The surface that this nanobody covered on its target, a MoaD/ThiS family protein from Chloroflexota, ran from the edge of a strand, through a loop, and across helices bearing both charged and hydrophobic side chains. All structures and binding effects described here were computed, and none was measured.

Target sequence: MTVRFTGELRSLAGQGSMLLSLEEGATLRDAIVAAGELASPAFAEQAIRPFLEGKPGVPLLLLNRRLCSGSELDRMVGEGDVVAFVLPMEGG

Starting nanobody: QVQLVETGGGSVQAGDSLTLSCAASERISDFLRMGWYRQVPGKEREPVAALYRGVITVNYADSVEGRFTISRDNAKNTMYLRMSSLKPEDTAVYYCAAGGLDDPFGGFPYWGQGTQVTVSS

Modelled complex:
Amino acid sequence: MTVRFTGELRSLAGQGSMLLSLEEGATLRDAIVAAGELASPAFAEQAIRPFLEGKPGVPLLLLNRRLCSGSELDRMVGEGDVVAFVLPMEGG
Amino acid sequence: QVQLVETGGGSVQAGDSLTLSCAASERISDFLRMGWYRQVPGKEREPVAALYRGVITVNYADSVEGRFTISRDNAKNTMYLRMSSLKPEDTAVYYCAAGGLDDPFGGFPYWGQGTQVTVSS
């Protein structure tokens, strides 16, 4: 799995992307929690935690360029999938 | 009532290998994260290696990458740290740590008592 951090999220995560090797049966939830922990403590606390808690103003999650909601976190994911964290667009 | 118990520490010579074990009172597969930290007297605990549920990718400290291997055996309910090519700088108390049992966040709230590793030149 490839994980991408876009825009200003790259500074918070400390990197623009990472590769994750996943166990069989891994869920999107497992992957994004681990991605946050592996990226930086700041990203885990400031982006991943609020996202999982359903708070507004958090990064959007894309799976294979499709927007994912919190209700889809139990979907299985694998080696060929791409997850991206992007900032919401504001008026413009 | 979560208990973590480290074993396998001891005194060895530079270049030797040593394997630490961490046994848990809970199923280790129920933790979102498990890891090893070490502490040299007078310094803060530093991360050594960490595992995450669902993910094979491992987080190693730069100073140990290529020499240490973290793993877990769910059937034996044990996490391991295999340390090879040991150096005097690896001398420390090694702690097993775990988190994400009830709260997916909060770092590593559960810790073992520590086991001493001493590497002589």
């Amino acid at each position: 799995m490839t994980v991408r951090f876009t825009g200003e999220l790259r500074s918070l995560a400390g990197q623009g992307s990472m590769l994750l090797s996943l166990e069989e049966g891994a869920t999107l939830r497992d992957a994004i929690v681990a991605a946050g922990e592996l990226a930086s403590p700041a990203f885990a606390e400031q982006a991943i935690r609020p996202f999982l808690e359903g708070k507004p103003g958090v990064p959007l999650l894309l799976l294979n360029r499709r927007l994912c909601s919190g209700s889809e976190l139990d979907r299985m994911v694998g080696e060929g999938d791409v997850v991206a964290f992007v900032l919401p667009m504001e008026g413009g | 009532q979560v208990q973590l118990v480290e074993t396998g520490g001891g005194s060895v010579q530079a270049g030797d290998s040593l394997t630490l074990s961490c046994a848990a009172s809970e199923r280790i597969s129920d933790f979102l994260r498990m890891g090893w930290y070490r502490q040299v007297p007078g310094k803060e605990r530093e991360p050594v290696a960490a595992l995450y549920r669902g993910v094979i990718t491992v987080n190693y400290a730069d100073s140990v990458e290529g020499r240490f291997t973290i793993s877990r055996d769910n059937a034996k309910n044990t996490m391991y740290l295999r340390m090879s090519s040991l150096k005097p700088e690896d001398t420390a108390v090694y702690y097993c740590a775990a988190g994400g049992l009830d709260d997916p966040f909060g770092g590593f709230p559960y810790w073992g008592q520590g086991t001493q590793v001493t590497v002589s030149s």

Residues are numbered sequentially along each chain, not by an antibody scheme. At the start, the binder's CDR2 paired its backbone with target Ser21 and Glu23 and rested against target Ala34, Glu37 and Leu38. Binder Arg33, Arg53 and Arg72 formed salt bridges with target Glu37, Asp30 and Glu23, respectively, while Phe105 of CDR3 lay on target Ile48, Arg49 and Leu52. Each step was made on, and compared with, the best design so far, called the incumbent.

When I56H was introduced into CDR2, the predicted verdict for binding was no real change. Like isoleucine, histidine paired its backbone with target Ser21 and touched Glu23, but contact with target Leu22 lapsed, as did the backbone pairing of binder Thr57. These losses appeared tolerable, but Ile56 stayed.

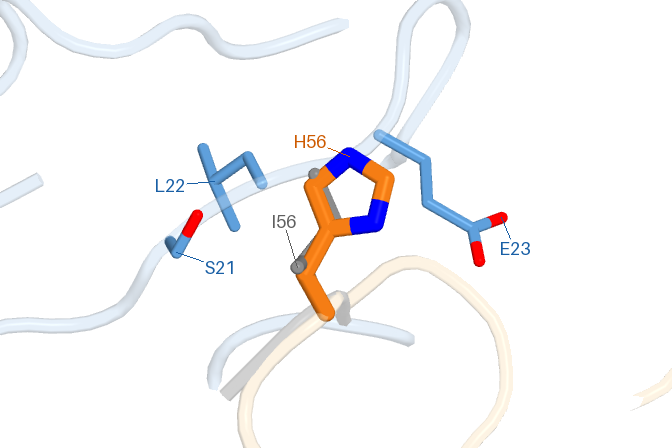
I56H beside target Ser21, Leu22 and Glu23, with the old side chain gray, the new one orange and the target's residues blue. These views use one predicted model apiece and draw its polar contacts as dashes; the text follows the consensus of the predictions, so the two can differ.

The N59R variant was assessed next, and its modelled binding was stronger than the incumbent's. Asparagine at this CDR2 position had simply leaned on target Leu38. Arginine kept that contact and added a hydrogen bond to the backbone of target Glu37, probably because its longer side chain brought a donor within reach. This variant became the incumbent.

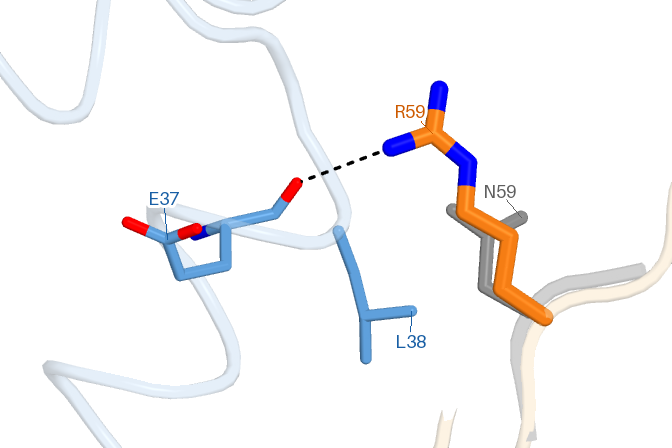
N59R beside target Glu37 and Leu38.

Introduced together into CDR2, Y52Q, R53W and R59Y gave a predicted affinity that was severely compromised. They removed the ring lying on target Ala34, Glu37 and Leu38, the charge paired with target Asp30, and the newly gained arginine. The variant could not be placed reliably on the target and was dropped, with no single swap identifiable as the cause.

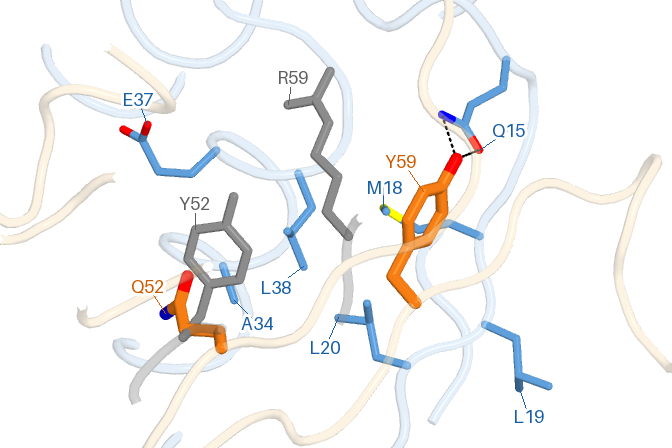
Y52Q and R59Y, with target residues including Ala34, Glu37 and Leu38.

With Y52V, R53S and R59P in place, the binder was predicted to fall far short of the incumbent. The same positions now held smaller side chains, which presumably could not reach their former partners, and proline may also have strained the backbone. No dependable complex emerged.

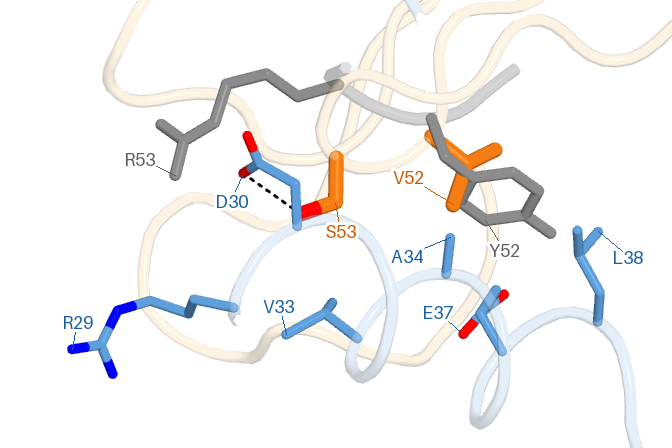
Y52V and R53S near target Asp30, Ala34, Glu37 and Leu38.

For I56R, the computed verdict was essentially unchanged binding. Arginine preserved the contacts of isoleucine with target Ser21, Leu22 and Glu23, adding a hydrogen bond to the Leu22 backbone and a salt bridge to target Glu79. The contacts alone did not explain why these additions brought no gain. Ile56 was retained.

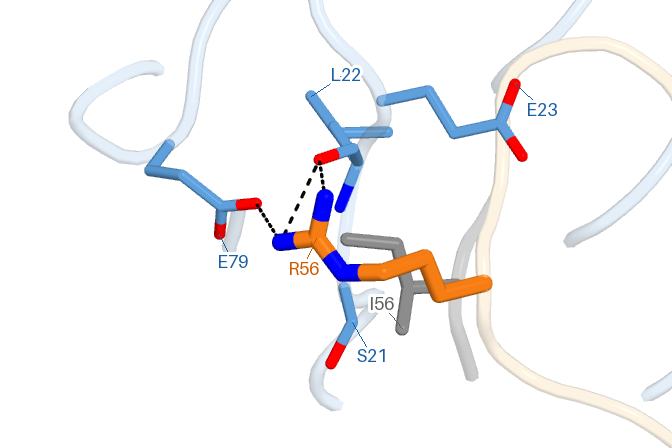
I56R beside target Ser21, Leu22, Glu23 and Glu79.

The next step assessed G106F in CDR3, whose predicted binding was on par with the incumbent's. Glycine had only grazed target Arg49, whereas phenylalanine spread over target Val33, Glu37, Ala44 and Ile48, and binder Arg33 also settled against Glu37. Perhaps losing glycine's backbone freedom offset the extra burial. The swap was not kept.

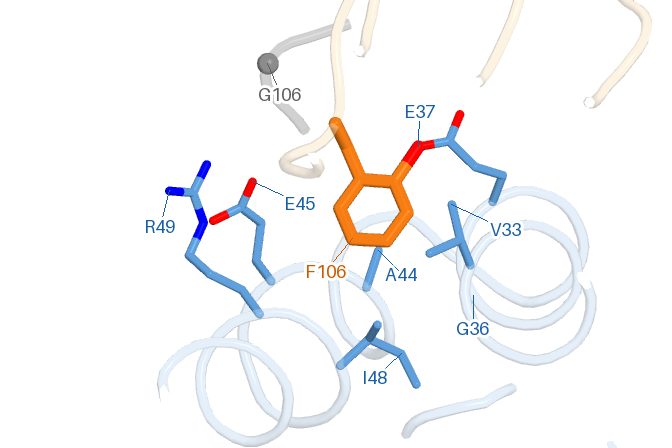
G106F among target Val33, Glu37, Ala44, Ile48 and Arg49.

Placed in CDR2, T57V lowered the expected affinity. Threonine had hydrogen-bonded to the backbone of target Ser21 through its own backbone and its side chain, and had touched target Leu38. Valine, similar in shape but lacking the hydroxyl, held no lasting contact, suggesting that the polar group helped anchor this segment. A new contact between binder Phe105 and target Ala44 did not compensate, and Thr57 stayed.

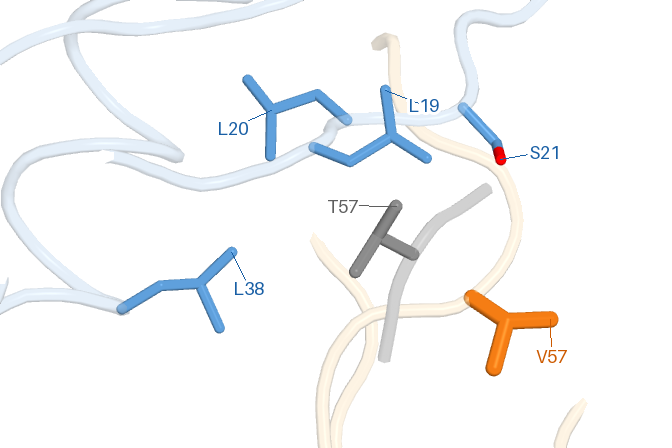
T57V beside target Leu19, Leu20, Ser21 and Leu38.

Carrying Y52H, G54V and D103Y, the binder greatly underperformed the incumbent in the prediction. In CDR2, Tyr52 had covered the helix around target Ala34 and Gly54 had paired with the backbone of target Glu23, while Asp103 of CDR3 had scarcely reached target Arg49. The CDR2 swaps were thus the likelier culprits, but no trustworthy arrangement was available to check this.

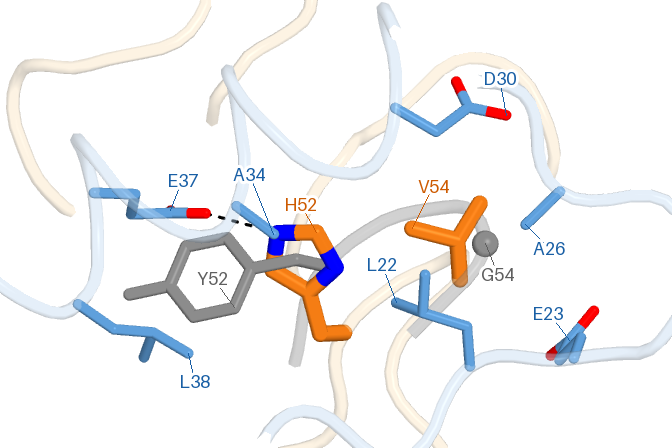
G54V and Y52H near target Glu23, Ala34, Glu37 and Leu38.

When T57R, D103N and F105Q were introduced, the predicted verdict was severe impairment. The hydroxyl facing target Ser21 was gone, and a polar amide replaced the ring that had covered target Ile48, Arg49 and Leu52. Either loss could have mattered, but the binder's position was too uncertain to tell.

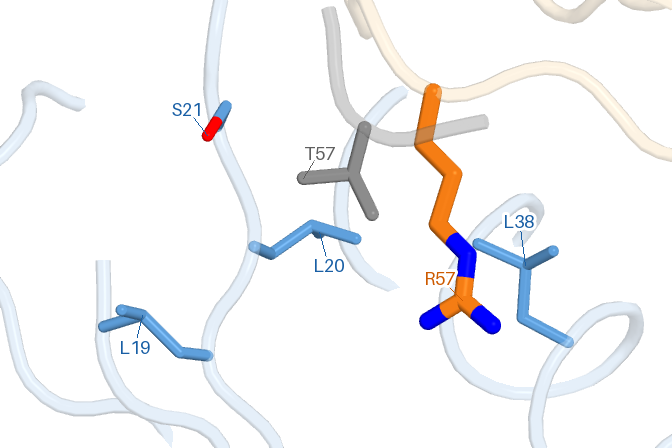
T57R beside target Leu19, Leu20, Ser21 and Leu38.

The G54F variant came next, and its computed binding was weaker than the incumbent's. The backbone hydrogen bond to target Glu23 survived, the ring met target Glu23, Gly25, Ala26 and Asp30, and binder Val55 gained contact with target Leu22. These contacts did not account for the decline. Possibly the CDR2 turn preferred a conformation most accessible to glycine, which was retained.

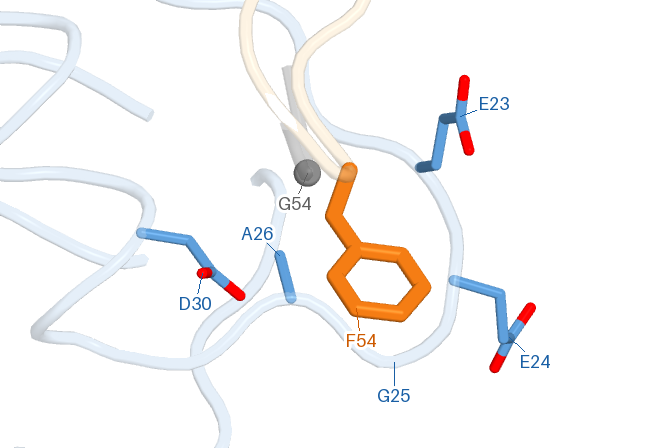
G54F beside target Glu23, Gly25, Ala26 and Asp30.

Together, V55Y, T57N and D103Y sharply reduced the predicted affinity. Binder Val55 had fitted against target Ala34, where tyrosine may have been too bulky, and the threonine bonded to target Ser21 was replaced at the same time. With no credible bound structure, these effects could not be separated.

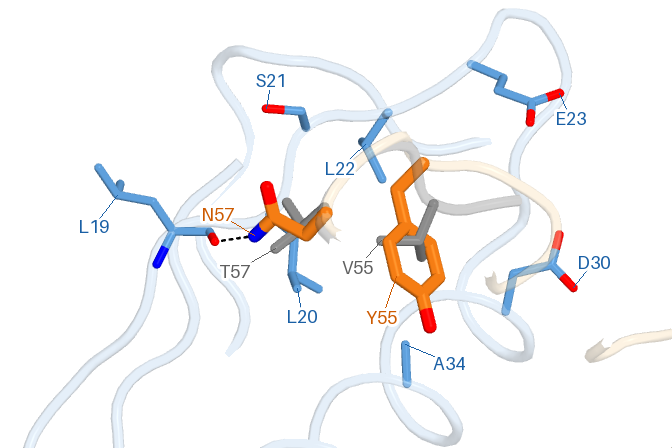
V55Y and T57N near target Leu20, Ser21, Leu22 and Ala34.

With R33K, G54R and T57I in place, the binder was expected to perform far below the incumbent. Lysine kept the CDR1 charge that had paired with target Glu37, but the other swaps removed the glycine and the hydroxyl whose individual replacements had already proved costly. Those costs plausibly recurred, although the complex was too uncertain to show new contacts.

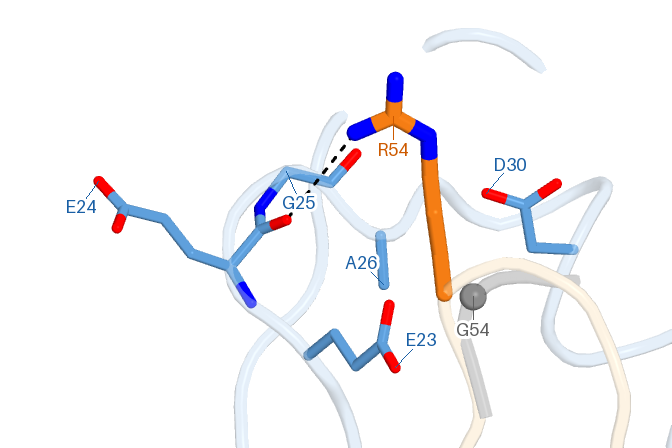
G54R beside target Glu23, Glu24, Gly25, Ala26 and Asp30.

When I56R, T57D and F108Y were introduced, the computed verdict for binding was improvement. Arg56 again reached target Glu79 and the backbone of target Leu22. Asp57 gave up threonine's backbone pairing but kept a side-chain hydrogen bond to the backbone of target Ser21, and lay against target Leu20. Position 108 in CDR3 made no persistent contact before or after. Elsewhere, binder Arg53 settled onto target Asp30, and binder Arg59 ceased to lean on target Leu38. Since I56R alone had been neutral, the gain presumably required at least one companion swap. All three were carried forward.

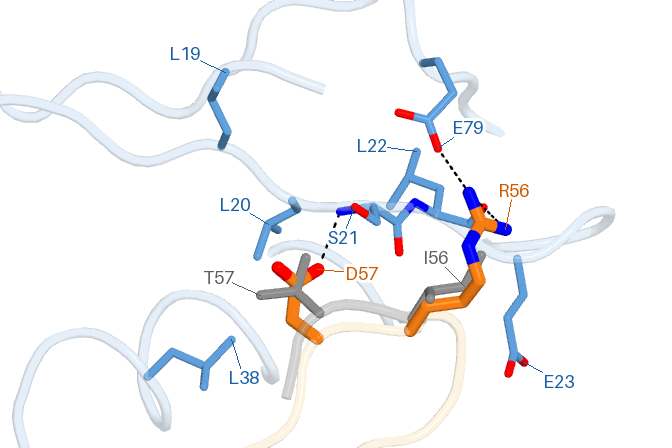
I56R and T57D with target Leu20, Ser21, Leu22, Glu23 and Glu79.

The R59K variant was then assessed, and its predicted binding was level with the new incumbent's. Arginine had bonded to the backbone of target Glu37 and Leu38, and lysine kept only the bond to Glu37. A long, positively charged donor therefore seemed sufficient. Arg59 remained.

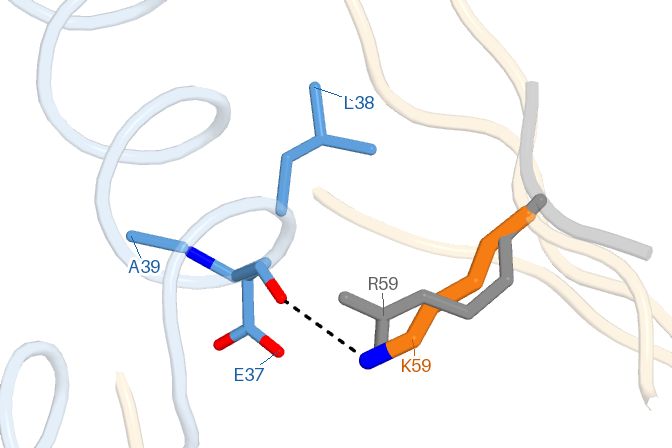
R59K beside target Glu37, Leu38 and Ala39.

Introduced alone, V55P gave a modelled affinity that was badly compromised. Valine had rested on target Ala34, between binder residues whose backbones paired with the target. Proline restricts the backbone and lacks an amide hydrogen, so it may have distorted this whole stretch. No reliable placement was found, and Val55 stayed.

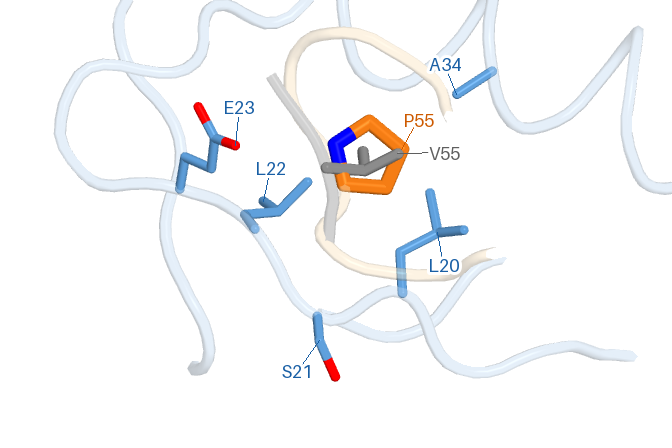
V55P near target Ser21, Leu22, Glu23 and Ala34.

Bearing R53K, V55A and D57I, the binder was predicted to trail the incumbent by a wide margin. The swaps shortened the side chain paired with target Asp30, trimmed the one on target Ala34, and removed the polar group facing target Ser21. The last change echoed T57V, but the binding geometry was unresolved and the blame could not be apportioned.

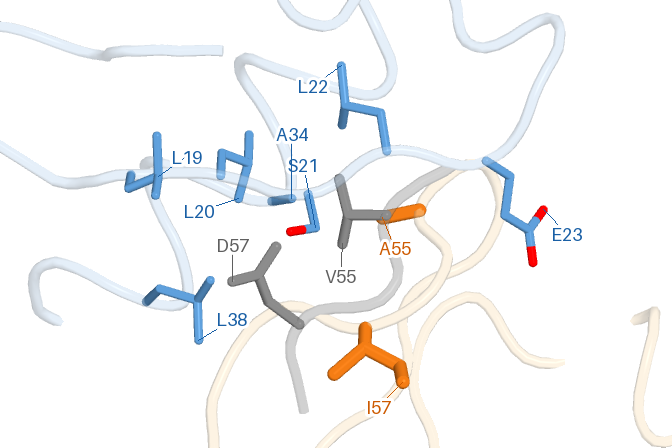
D57I and V55A near target Leu20, Ser21, Ala34 and Leu38.

For P104Y in CDR3, the predicted verdict was improved binding. Proline had touched target Leu52, whereas tyrosine lay against target Val33. In the resulting complex, binder Leu101 covered target Arg29 and Leu52. The aromatic ring may have suited this hydrophobic patch, or removing proline may have let the loop resettle. This variant became the incumbent.

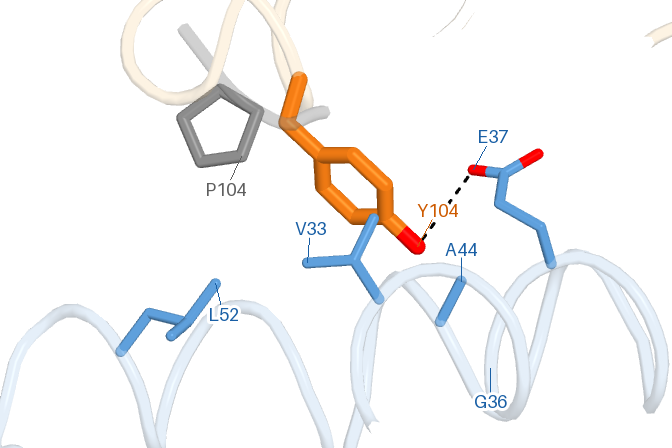
P104Y among target Val33, Glu37, Ala44 and Leu52.

The variant with Y52R, G54T and Y104M was assessed next, and its computed binding was far weaker than the incumbent's. It gave up the rings resting on target Ala34 and Val33, along with the glycine facing target Glu23. No convincing complex remained to distinguish these losses, and the incumbent stood.

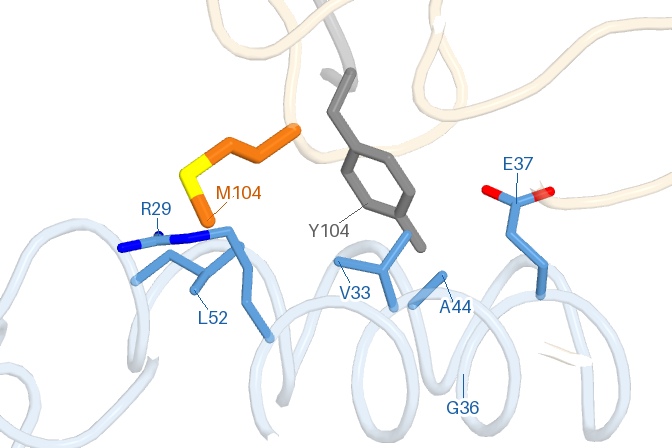
Y104M, with the variant laid onto the earlier design's pose, near target Arg29, Val33, Glu37 and Leu52.

The best design overall carried I56R, T57D, N59R, P104Y and F108Y. It was predicted to bind far better than the starting nanobody, through a confidently modelled interface.

Final nanobody: QVQLVETGGGSVQAGDSLTLSCAASERISDFLRMGWYRQVPGKEREPVAALYRGVRDVRYADSVEGRFTISRDNAKNTMYLRMSSLKPEDTAVYYCAAGGLDDYFGGYPYWGQGTQVTVSS

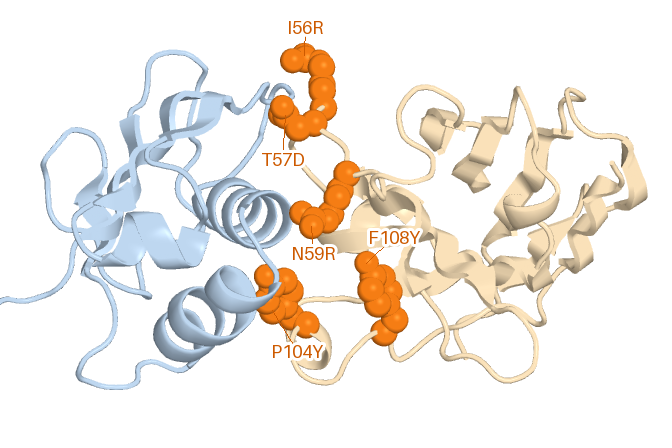
The whole final complex, with the target pale blue, the binder pale orange and the side chains that differ from the start as orange spheres.

The predictions favored a binder whose CDR2 backbone, at positions 54 and 56, paired with target Glu23 and Ser21. Within that loop they preferred glycine at 54, valine at 55, and a short side chain at 57 that hydrogen-bonded to the target backbone, as threonine and aspartate did. Position 56 tolerated isoleucine, histidine or arginine, while 59 did best with a long donor, arginine or lysine. On the target's helices, the favored design placed binder Tyr52, Leu101, Tyr104 and Phe105, and it met the target's acidic residues with binder Arg33, Arg53 and Arg72. Of these seven, only Tyr104 was supported by an isolated swap. The predictions disfavored a bulky ring at 54, proline at 55, a nonpolar side chain at 57, and every combination tried that replaced Tyr52, Arg53 or Phe105. Additional contacts alone did not ensure better predicted binding.